# Mutating a minibinder against a YicC-like N-terminal domain-containing protein

The target was a YicC-like N-terminal domain-containing protein from Cytophagales.

Target sequence: MNERLPFTTDVNDFDYASGLLSLQGQQLFLQMEVKDGFTEAPKTDLQEITIQLHQLEKVVLKSNFFRVKLILYTNDLKVAKQVPGYQNNVIKLKIPKKQAINAKKLAAELQLGISEIQLRNAQRNRTNS

Starting binder sequence: NLTEAEREAQYASGVRRLKWLVDRLPEGSEKRKVAEILLAEFLELIEIAKAADDPDEAVDLLEDIADELWKYMKPQVNQ

Structure prediction before any mutation:
């Protein structure tokens, strides 16, 4: 497993969060802090947030000329609320373009893990009903 | 995918950020005149983006353009 992928996310008009993202087993780990966008002074201590893959509905990777974005769609607003900069049930992480290969690999691993959980749940529901 | 209201809110956020920096540059300065031109061009890009075939892709690109303009303008406010 690749270690940690750097990211930023917008918290509001003037604050952003900066951190490291990693996938270990069926858990996605975010280690992040909120900073002032103008002074870049930290506003929070380092936060450690864990998201279980079963709490994700899907993952989308988008890129353009400037950067890569990893978009996490959660299945519960309470899950997204743990992460500074959430929008409804969505967490959008901006990743430097130079990390594009690692971001693509992580997104594929997340998508595979999420799909496996969804298939397992569908099989369980069929056998129980 | 974003709603039209969510896309509009995201454009408005970018405008508020850039206006904040422009307002903090000295009136009449060359730096402020350039920043005002860049803000005006950003506003024009938003109108183009609203007419785009893929509005979610367009708002995403404009967000990154706003980030680049922020990075350019911020050091000039500190000088």
């Amino acid at each position: 497993m690749n270690e940690r992928l750097p990211f930023t996310t917008d918290v509001n008009d003037f604050d952003y969060a900066s951190g490291l993202l990693s996938l270990q087993g069926q858990q996605l780990f975010l280690q992040m802090e909120v900073k002032d966008g103008f002074t870049e002074a930290p506003k929070t201590d380092l936060q450690e947030i864990t998201i279980q893959l079963h709490q994700l509905e899907k993952v989308v990777l988008k890129s353009n000329f400037f950067r890569v974005k990893l978009i996490l769609y959660t299945n519960d607003l309470k899950v997204a609320k743990q992460v500074p900069g959430y929008q409804n049930n969505v967490i959008k992480l901006k990743i430097p373009k130079k990390q594009a290969i690692n971001a693509k690999k992580l997104a594929a691993e997340l998508q595979l893990g999420i799909s496996e959980i969804q298939l397992r749940n569908a099989q369980r529901n069929r056998t129980n009903s | 995918n974003l709603t039209e209201a969510e896309r509009e809110a995201q454009y408005a956020s970018g405008v508020r950020r850039l206006k904040w920096l422009v307002d903090r540059l000295p009136e009449g300065s060359e730096k402020r005149k350039v920043a005002e031109i860049l803000l005006a061009e950003f506003l024009e890009l938003i109108e183009i983006a609203k007419a785009a075939d893929d509005p979610d892709e367009a708002v995403d690109l404009l967000e990154d353009i706003a980030d680049e303009l922020w990075k350019y303008m911020k050091p000039q406010v500190n000088q």

All structures and binding outcomes described here were predicted by computation, not measured.

## Helices 1 and 3 of the binder

The first variant, N1E+D67N, was predicted to be deleterious, so the starting design remained the running best. Binder D67, in helix 3, had formed salt bridges with target R67 and K94 while lying near the like-charged target D10. Asparagine removed that repulsion but gave up the bridges, and binder D60 and E63 also lost contacts. Position 1 only grazed target Y73 either way, making the missing charge at 67 the likelier cause.

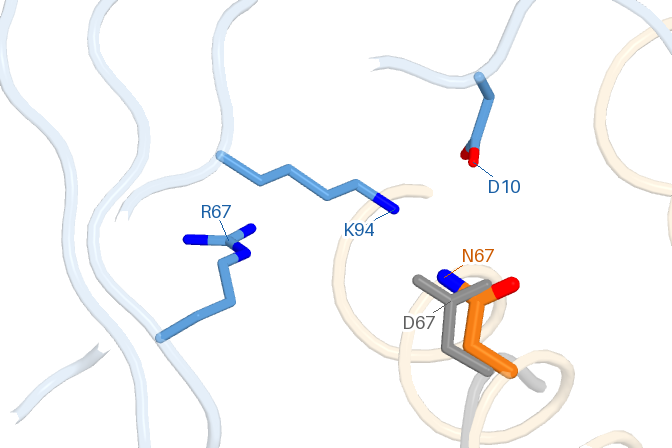
D67N beside target D10, R67 and K94, with the old side chain in gray, the new one in orange and target residues in blue. Throughout, dashed lines are the polar contacts of just the one model drawn; the text goes by what most predictions agree on, which may be fewer bonds.

Q10M+P55K left predicted binding essentially unchanged and was not kept. Binder position 10, in helix 1, only brushed target K92 as either glutamine or methionine, and position 55, in helix 3, made no lasting contact. Binder E63 lost its salt bridge and packing with target K94 at no evident cost.

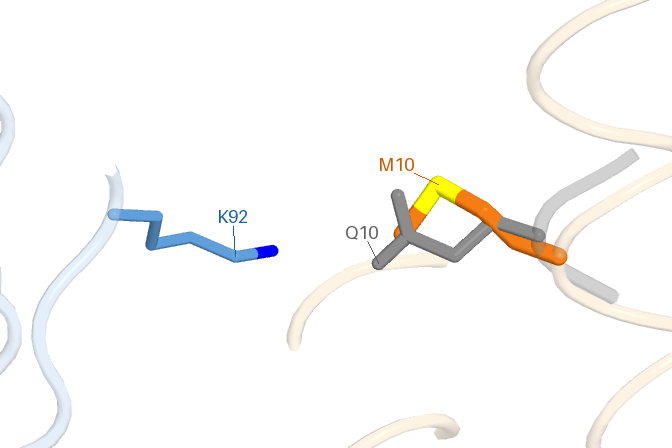
Q10M shown with target K92.

The calculation disfavored W20F+V77A. In helix 1, phenylalanine still lay against target F14 and F38, as tryptophan had, but alanine in helix 3 lost valine's contact with F38. Binder R24 and P75 gained contacts with that ring without rescuing the variant. Both mutations shrank nonpolar side chains, so poorer coverage of the target's aromatic patch was a plausible cause.

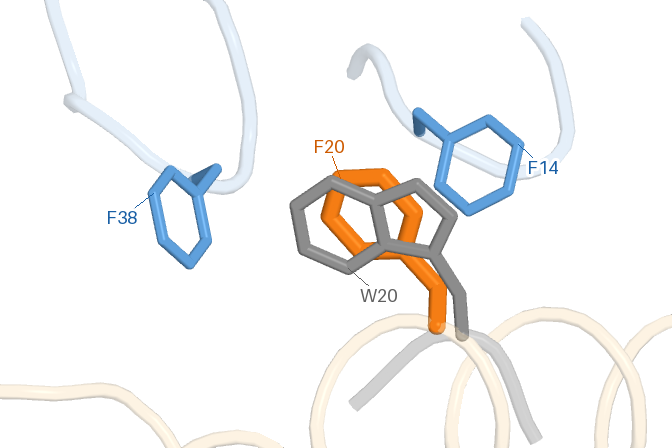
W20F shown with target F14 and F38.

D56E+L61I was predicted to be neutral and was set aside. Either acid at binder position 56 made only glancing contact with target K62. Binder L61 had rested against target N64 and F66, which the beta-branched isoleucine scarcely reached, while binder D67 gained packing against target R67. Either the leucine's contacts mattered little or other changes offset their loss.

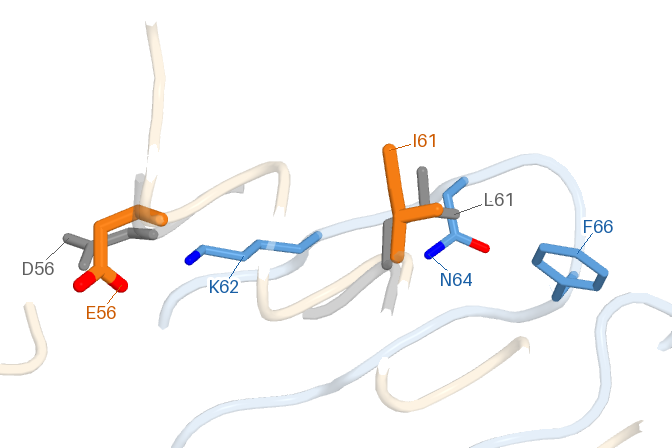
L61I and D56E shown with target K62, N64 and F66.

With R16L+E63R, predicted binding was reduced. Binder position 16 traded a salt bridge to target D13 for nonpolar contact with target F14. Binder E63 had paired with target K69, K92 and K94, whereas arginine paired with target D10 instead. Placing a positive charge beside those lysines probably cost more than the new bridge returned, although the loss at 16 may have contributed.

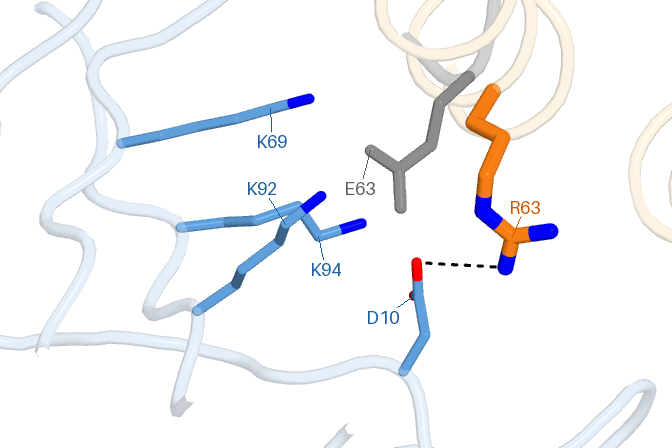
E63R shown with target D10, K69, K92 and K94.

## The C-terminal end and middle of helix 3

P75S+N78L was favored by the calculation and became the running best. Binder position 78 lay against target F38 before and after, but leucine offered the ring a hydrocarbon surface in place of a polar amide. Position 75 had no stable contact with the target, though removing proline may have eased the end of the helix. The separate contributions were unknown, and the gain came even though binder W70 lost its hydrogen bond to the backbone of target G37.

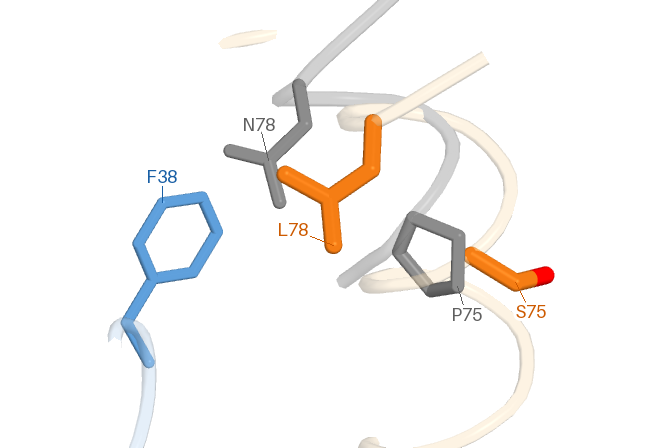
N78L and P75S shown with target F38.

On this new background, P55K+L61I was predicted to be neutral and was not carried forward. Lysine at binder position 55, like proline, found no consistent partner on the target. Isoleucine at 61 again loosened the packing against target F66, adding to the evidence that a close fit there was dispensable.

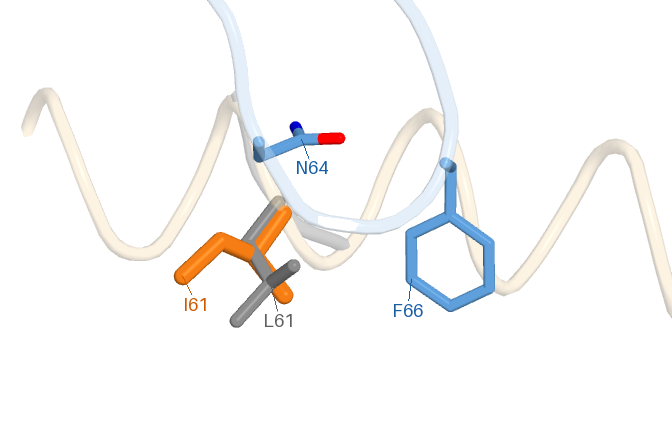
L61I shown with target N64 and F66.

E63D+I65V was neither favored nor disfavored, and the running best stood. Both mutations shortened a side chain while preserving its character. Binder D63 kept the salt bridges to target K69 and K94 but no longer reached K92, and binder V65 still met target F66. The kind of side chain appeared to matter more than its exact length at these positions.

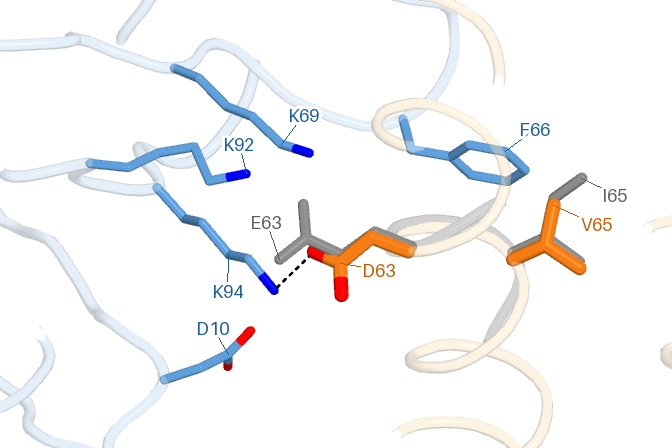
E63D and I65V shown with target D10, F66, K69, K92 and K94.

D60N+D64E was predicted to be strongly deleterious. Binder D60 had held target K69 through a salt bridge, packing and a backbone hydrogen bond, whereas asparagine only skimmed it. At binder position 64, the longer glutamate kept the bridge to target R67 but lost the bridge to K69 and the hydrogen bond to target N64. Binder L61 and E63 shed contacts too. Releasing K69 from both positions at once could explain the size of the drop.

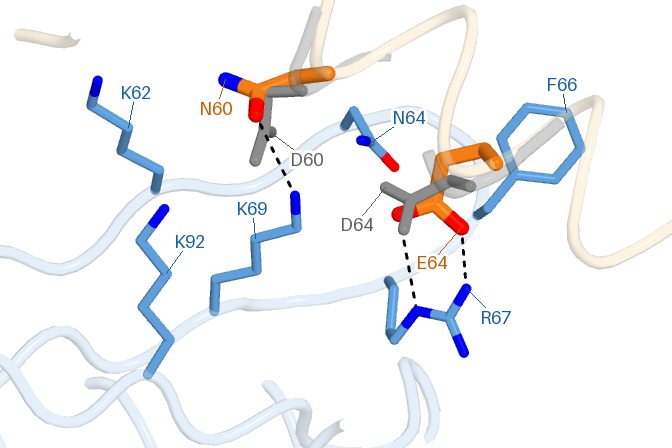
D64E and D60N shown with target K62, N64, F66, R67, K69 and K92.

## Around target F14, F38 and K69

R17H+W20F reduced predicted binding. Histidine preserved binder R17's packing and hydrogen bond to the backbone of target D13 and added contact with target F14, while binder F20 still met F14 and F38. Elsewhere, binder S13 lost its hydrogen bond to D13, and binder E63 and W70 lost some packing. W20F had now appeared in two disfavored variants, suggesting a preference for the larger ring, although it was never tested alone.

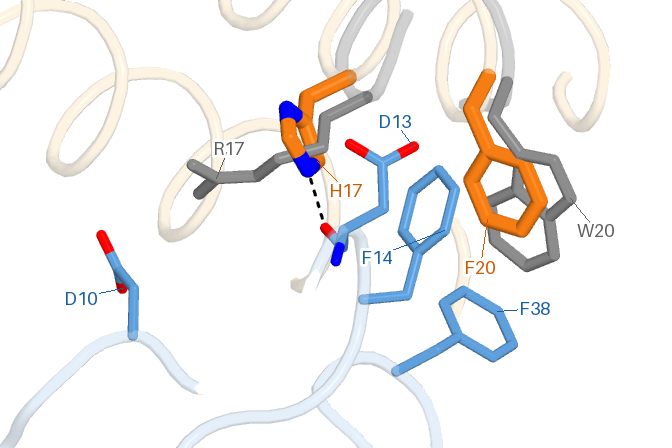
R17H and W20F shown with target D10, D13, F14 and F38.

D60W+V77Y was disfavored by the calculation. Tryptophan at binder position 60 leaned on target K62 and I71 and retained the backbone hydrogen bond to K69, but could not form the salt bridge. Tyrosine at 77 stayed against target F38, while neighboring binder L78 lost that contact. A new salt bridge from binder E57 to K62 and a restored hydrogen bond from binder W70 to target G37 apparently did not make up for these losses.

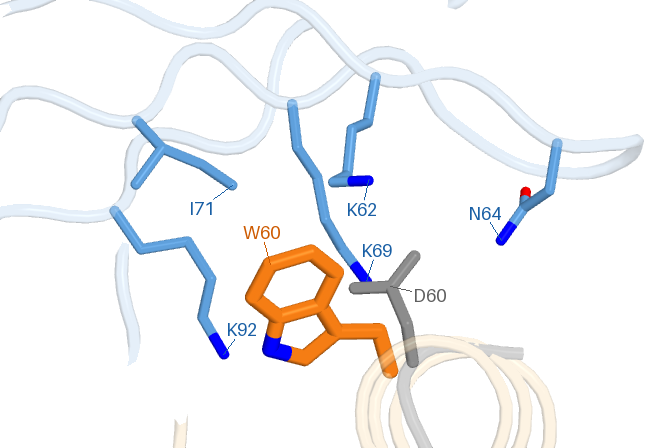
D60W shown with target K62, N64, K69, I71 and K92.

For R16K+L61F, predicted binding was about the same, and neither mutation was retained. Lysine at binder position 16 conserved the positive charge and the salt bridge to target D13, adding contact with F14. Phenylalanine at 61 settled against target N64 as well as F66, and binder W70 regained its hydrogen bond to target G37. Additional contacts thus did not guarantee a better prediction.

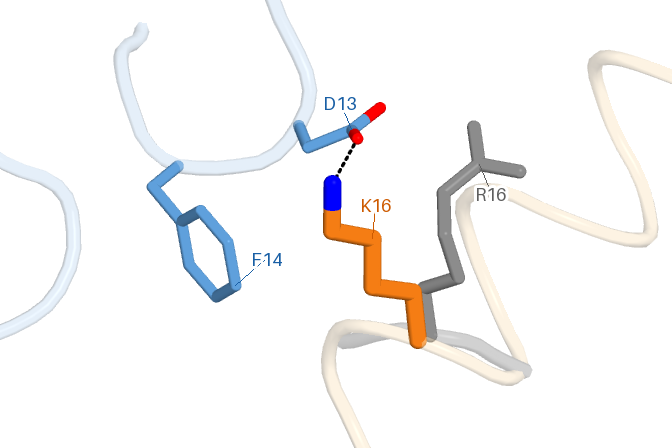
R16K shown with target D13 and F14.

K31S+W70Y was predicted to be deleterious. Binder position 31, in helix 2, had no persistent target contact in either form. The broad indole of binder W70 had covered target F14, G37 and F38, and tyrosine replaced this packing with just a hydrogen bond to the G37 backbone. The lost nonpolar contact was the likelier explanation, though an effect of K31S on the binder's fold could not be excluded.

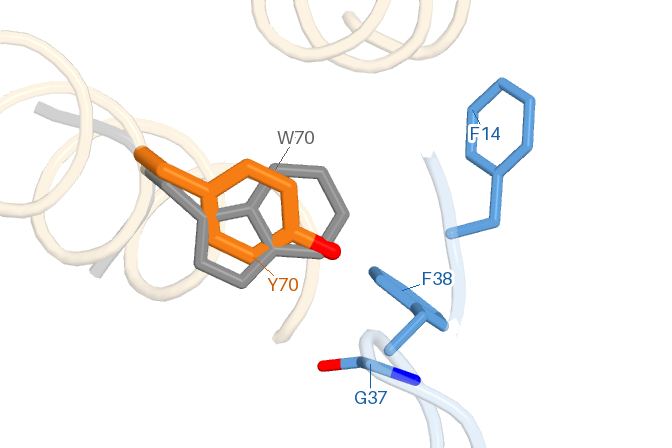
W70Y shown with target F14, G37 and F38.

Q10M+D60E came out neutral in the calculation, leaving the running best in place. Binder position 10 again stayed at the fringe of target K92. Glutamate at 60 preserved the salt bridge and backbone hydrogen bond to target K69 and also paired with K92. Set beside the asparagine and tryptophan variants, this suggested that position 60 needed a negative charge but accepted either length.

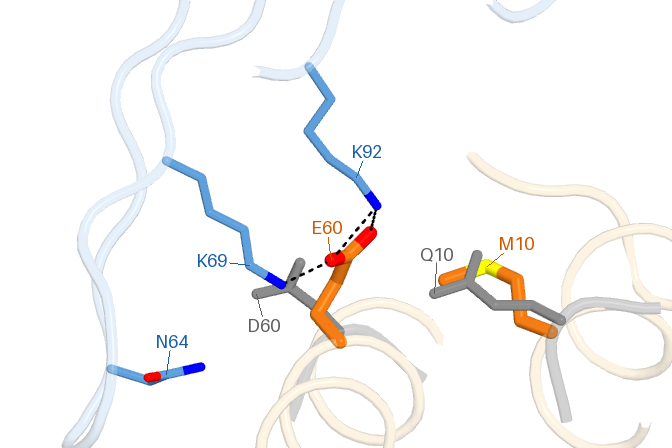
D60E and Q10M shown with target N64, K69 and K92.

## The binder's periphery and the target loop around F66

E41L+V59D improved predicted binding and became the running best, joining P75S+N78L. Neither binder position 41, in helix 2, nor 59, in helix 3, made a sustained contact with the target before or after, so the contacts did not explain the gain. Leucine may have stabilized its helix, or aspartate may have added long-range attraction to the target's basic patch, but both ideas were conjecture.

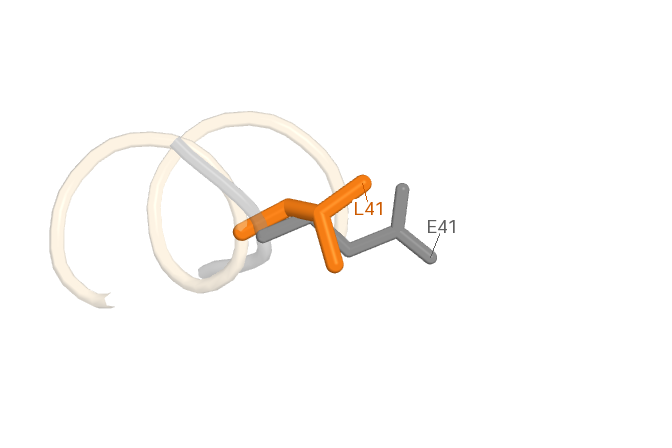
E41L, with no target residue near enough to be drawn.

P55K+L61I, applied to the updated running best, left predicted binding unchanged and was dropped. Binder position 55 still did not engage the target, and isoleucine at 61 drew back from target N64 and F66. The pair therefore behaved alike with or without the nearby binder D59.

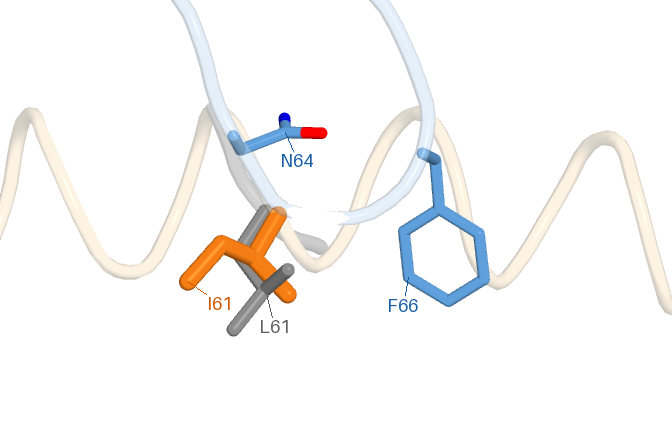
L61I beside target N64 and F66.

Y11R+L61I was predicted to be neutral and was not adopted. Neither tyrosine nor arginine at binder position 11, in helix 1, held a contact with the target. Here binder I61 stayed against target N64 but left F66, while binder R17 gained contact with target F14. Every variant carrying isoleucine or phenylalanine at 61 had been neutral, pointing to a tolerant nonpolar site.

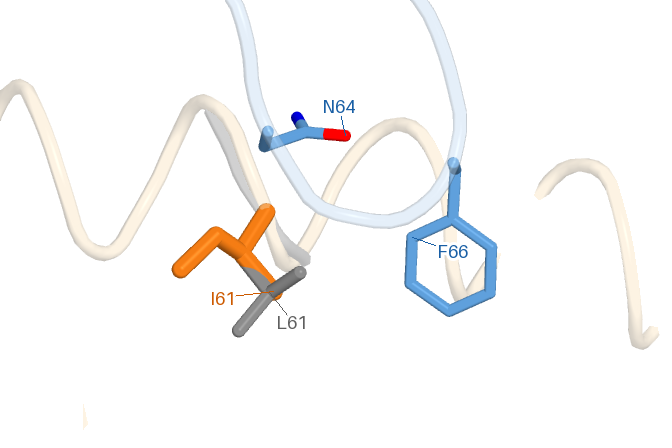
L61I with target N64 and F66 in view.

The calculation disfavored D64A+K74E. Alanine at binder position 64 still touched target F66 and R67 but lost the hydrogen bond to target N64 and the salt bridges to R67 and K69. Binder D60 shifted its backbone hydrogen bonding from K69 to N64 and R67. At binder position 74, glutamate lost lysine's hydrogen bonds to the backbone of target G37 and F38, and faced target E40 with a like charge instead of a salt bridge. Either mutation could have accounted for the decline.

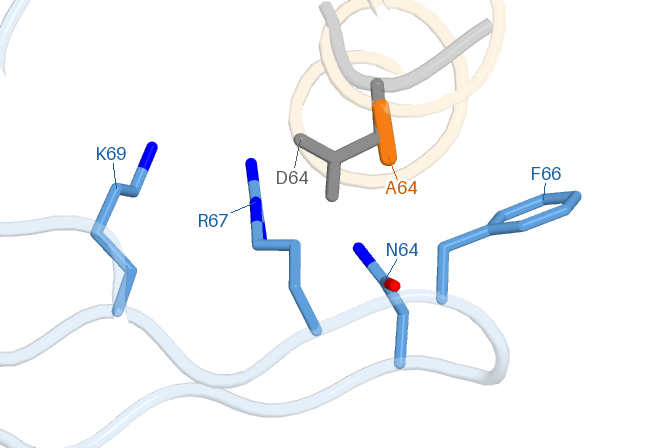
D64A shown with target N64, F66, R67 and K69.

## The interface as a whole

The best design overall carried E41L+V59D+P75S+N78L. Its predicted binding was greatly improved over the start, and its interface was modelled with confidence.

Final binder sequence: NLTEAEREAQYASGVRRLKWLVDRLPEGSEKRKVAEILLALFLELIEIAKAADDPDEADDLLEDIADELWKYMKSQVLQ

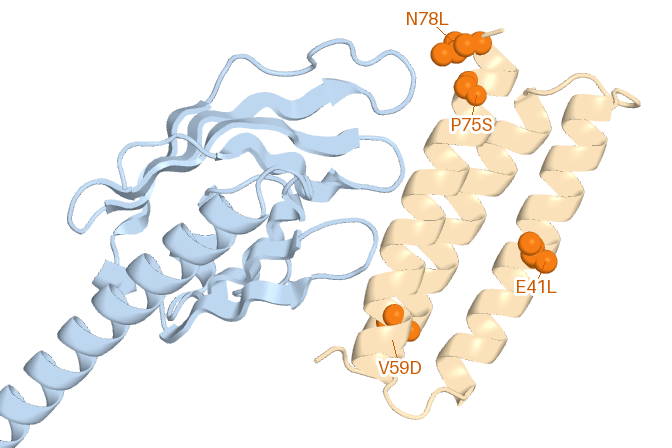
The whole final complex, with the target in pale blue, the binder in pale orange and side chains that differ from the start as orange spheres.

Because mutations came in pairs, preferences at single positions remained inferences. The predictions favored an acidic face on binder helix 3, with D60, E63, D64, D67 and E68 opposite target R67, K69, K92 and K94. Either acid served at binder positions 60 and 63, whereas 64 fared best as aspartate, which also hydrogen-bonded to target N64. Positive charge suited binder position 16, beside target D13, and 74, beside target E40.

The predictions also favored broad nonpolar coverage of target F14 and F38, supplied by tryptophans at binder positions 20 and 70, with L21, V77 and L78 around F38. Near target F66, binder positions 61 and 65 tolerated the other hydrophobic side chains tried. Outside the contact surface, L41 with D59 was favored, as was S75 with the neighboring L78. The changes to avoid, by these calculations, were neutralizing or reversing the interface acids of helix 3, lengthening D64, removing the positive charge at 16 or 74, and shrinking the side chains that covered the target's F14 and F38.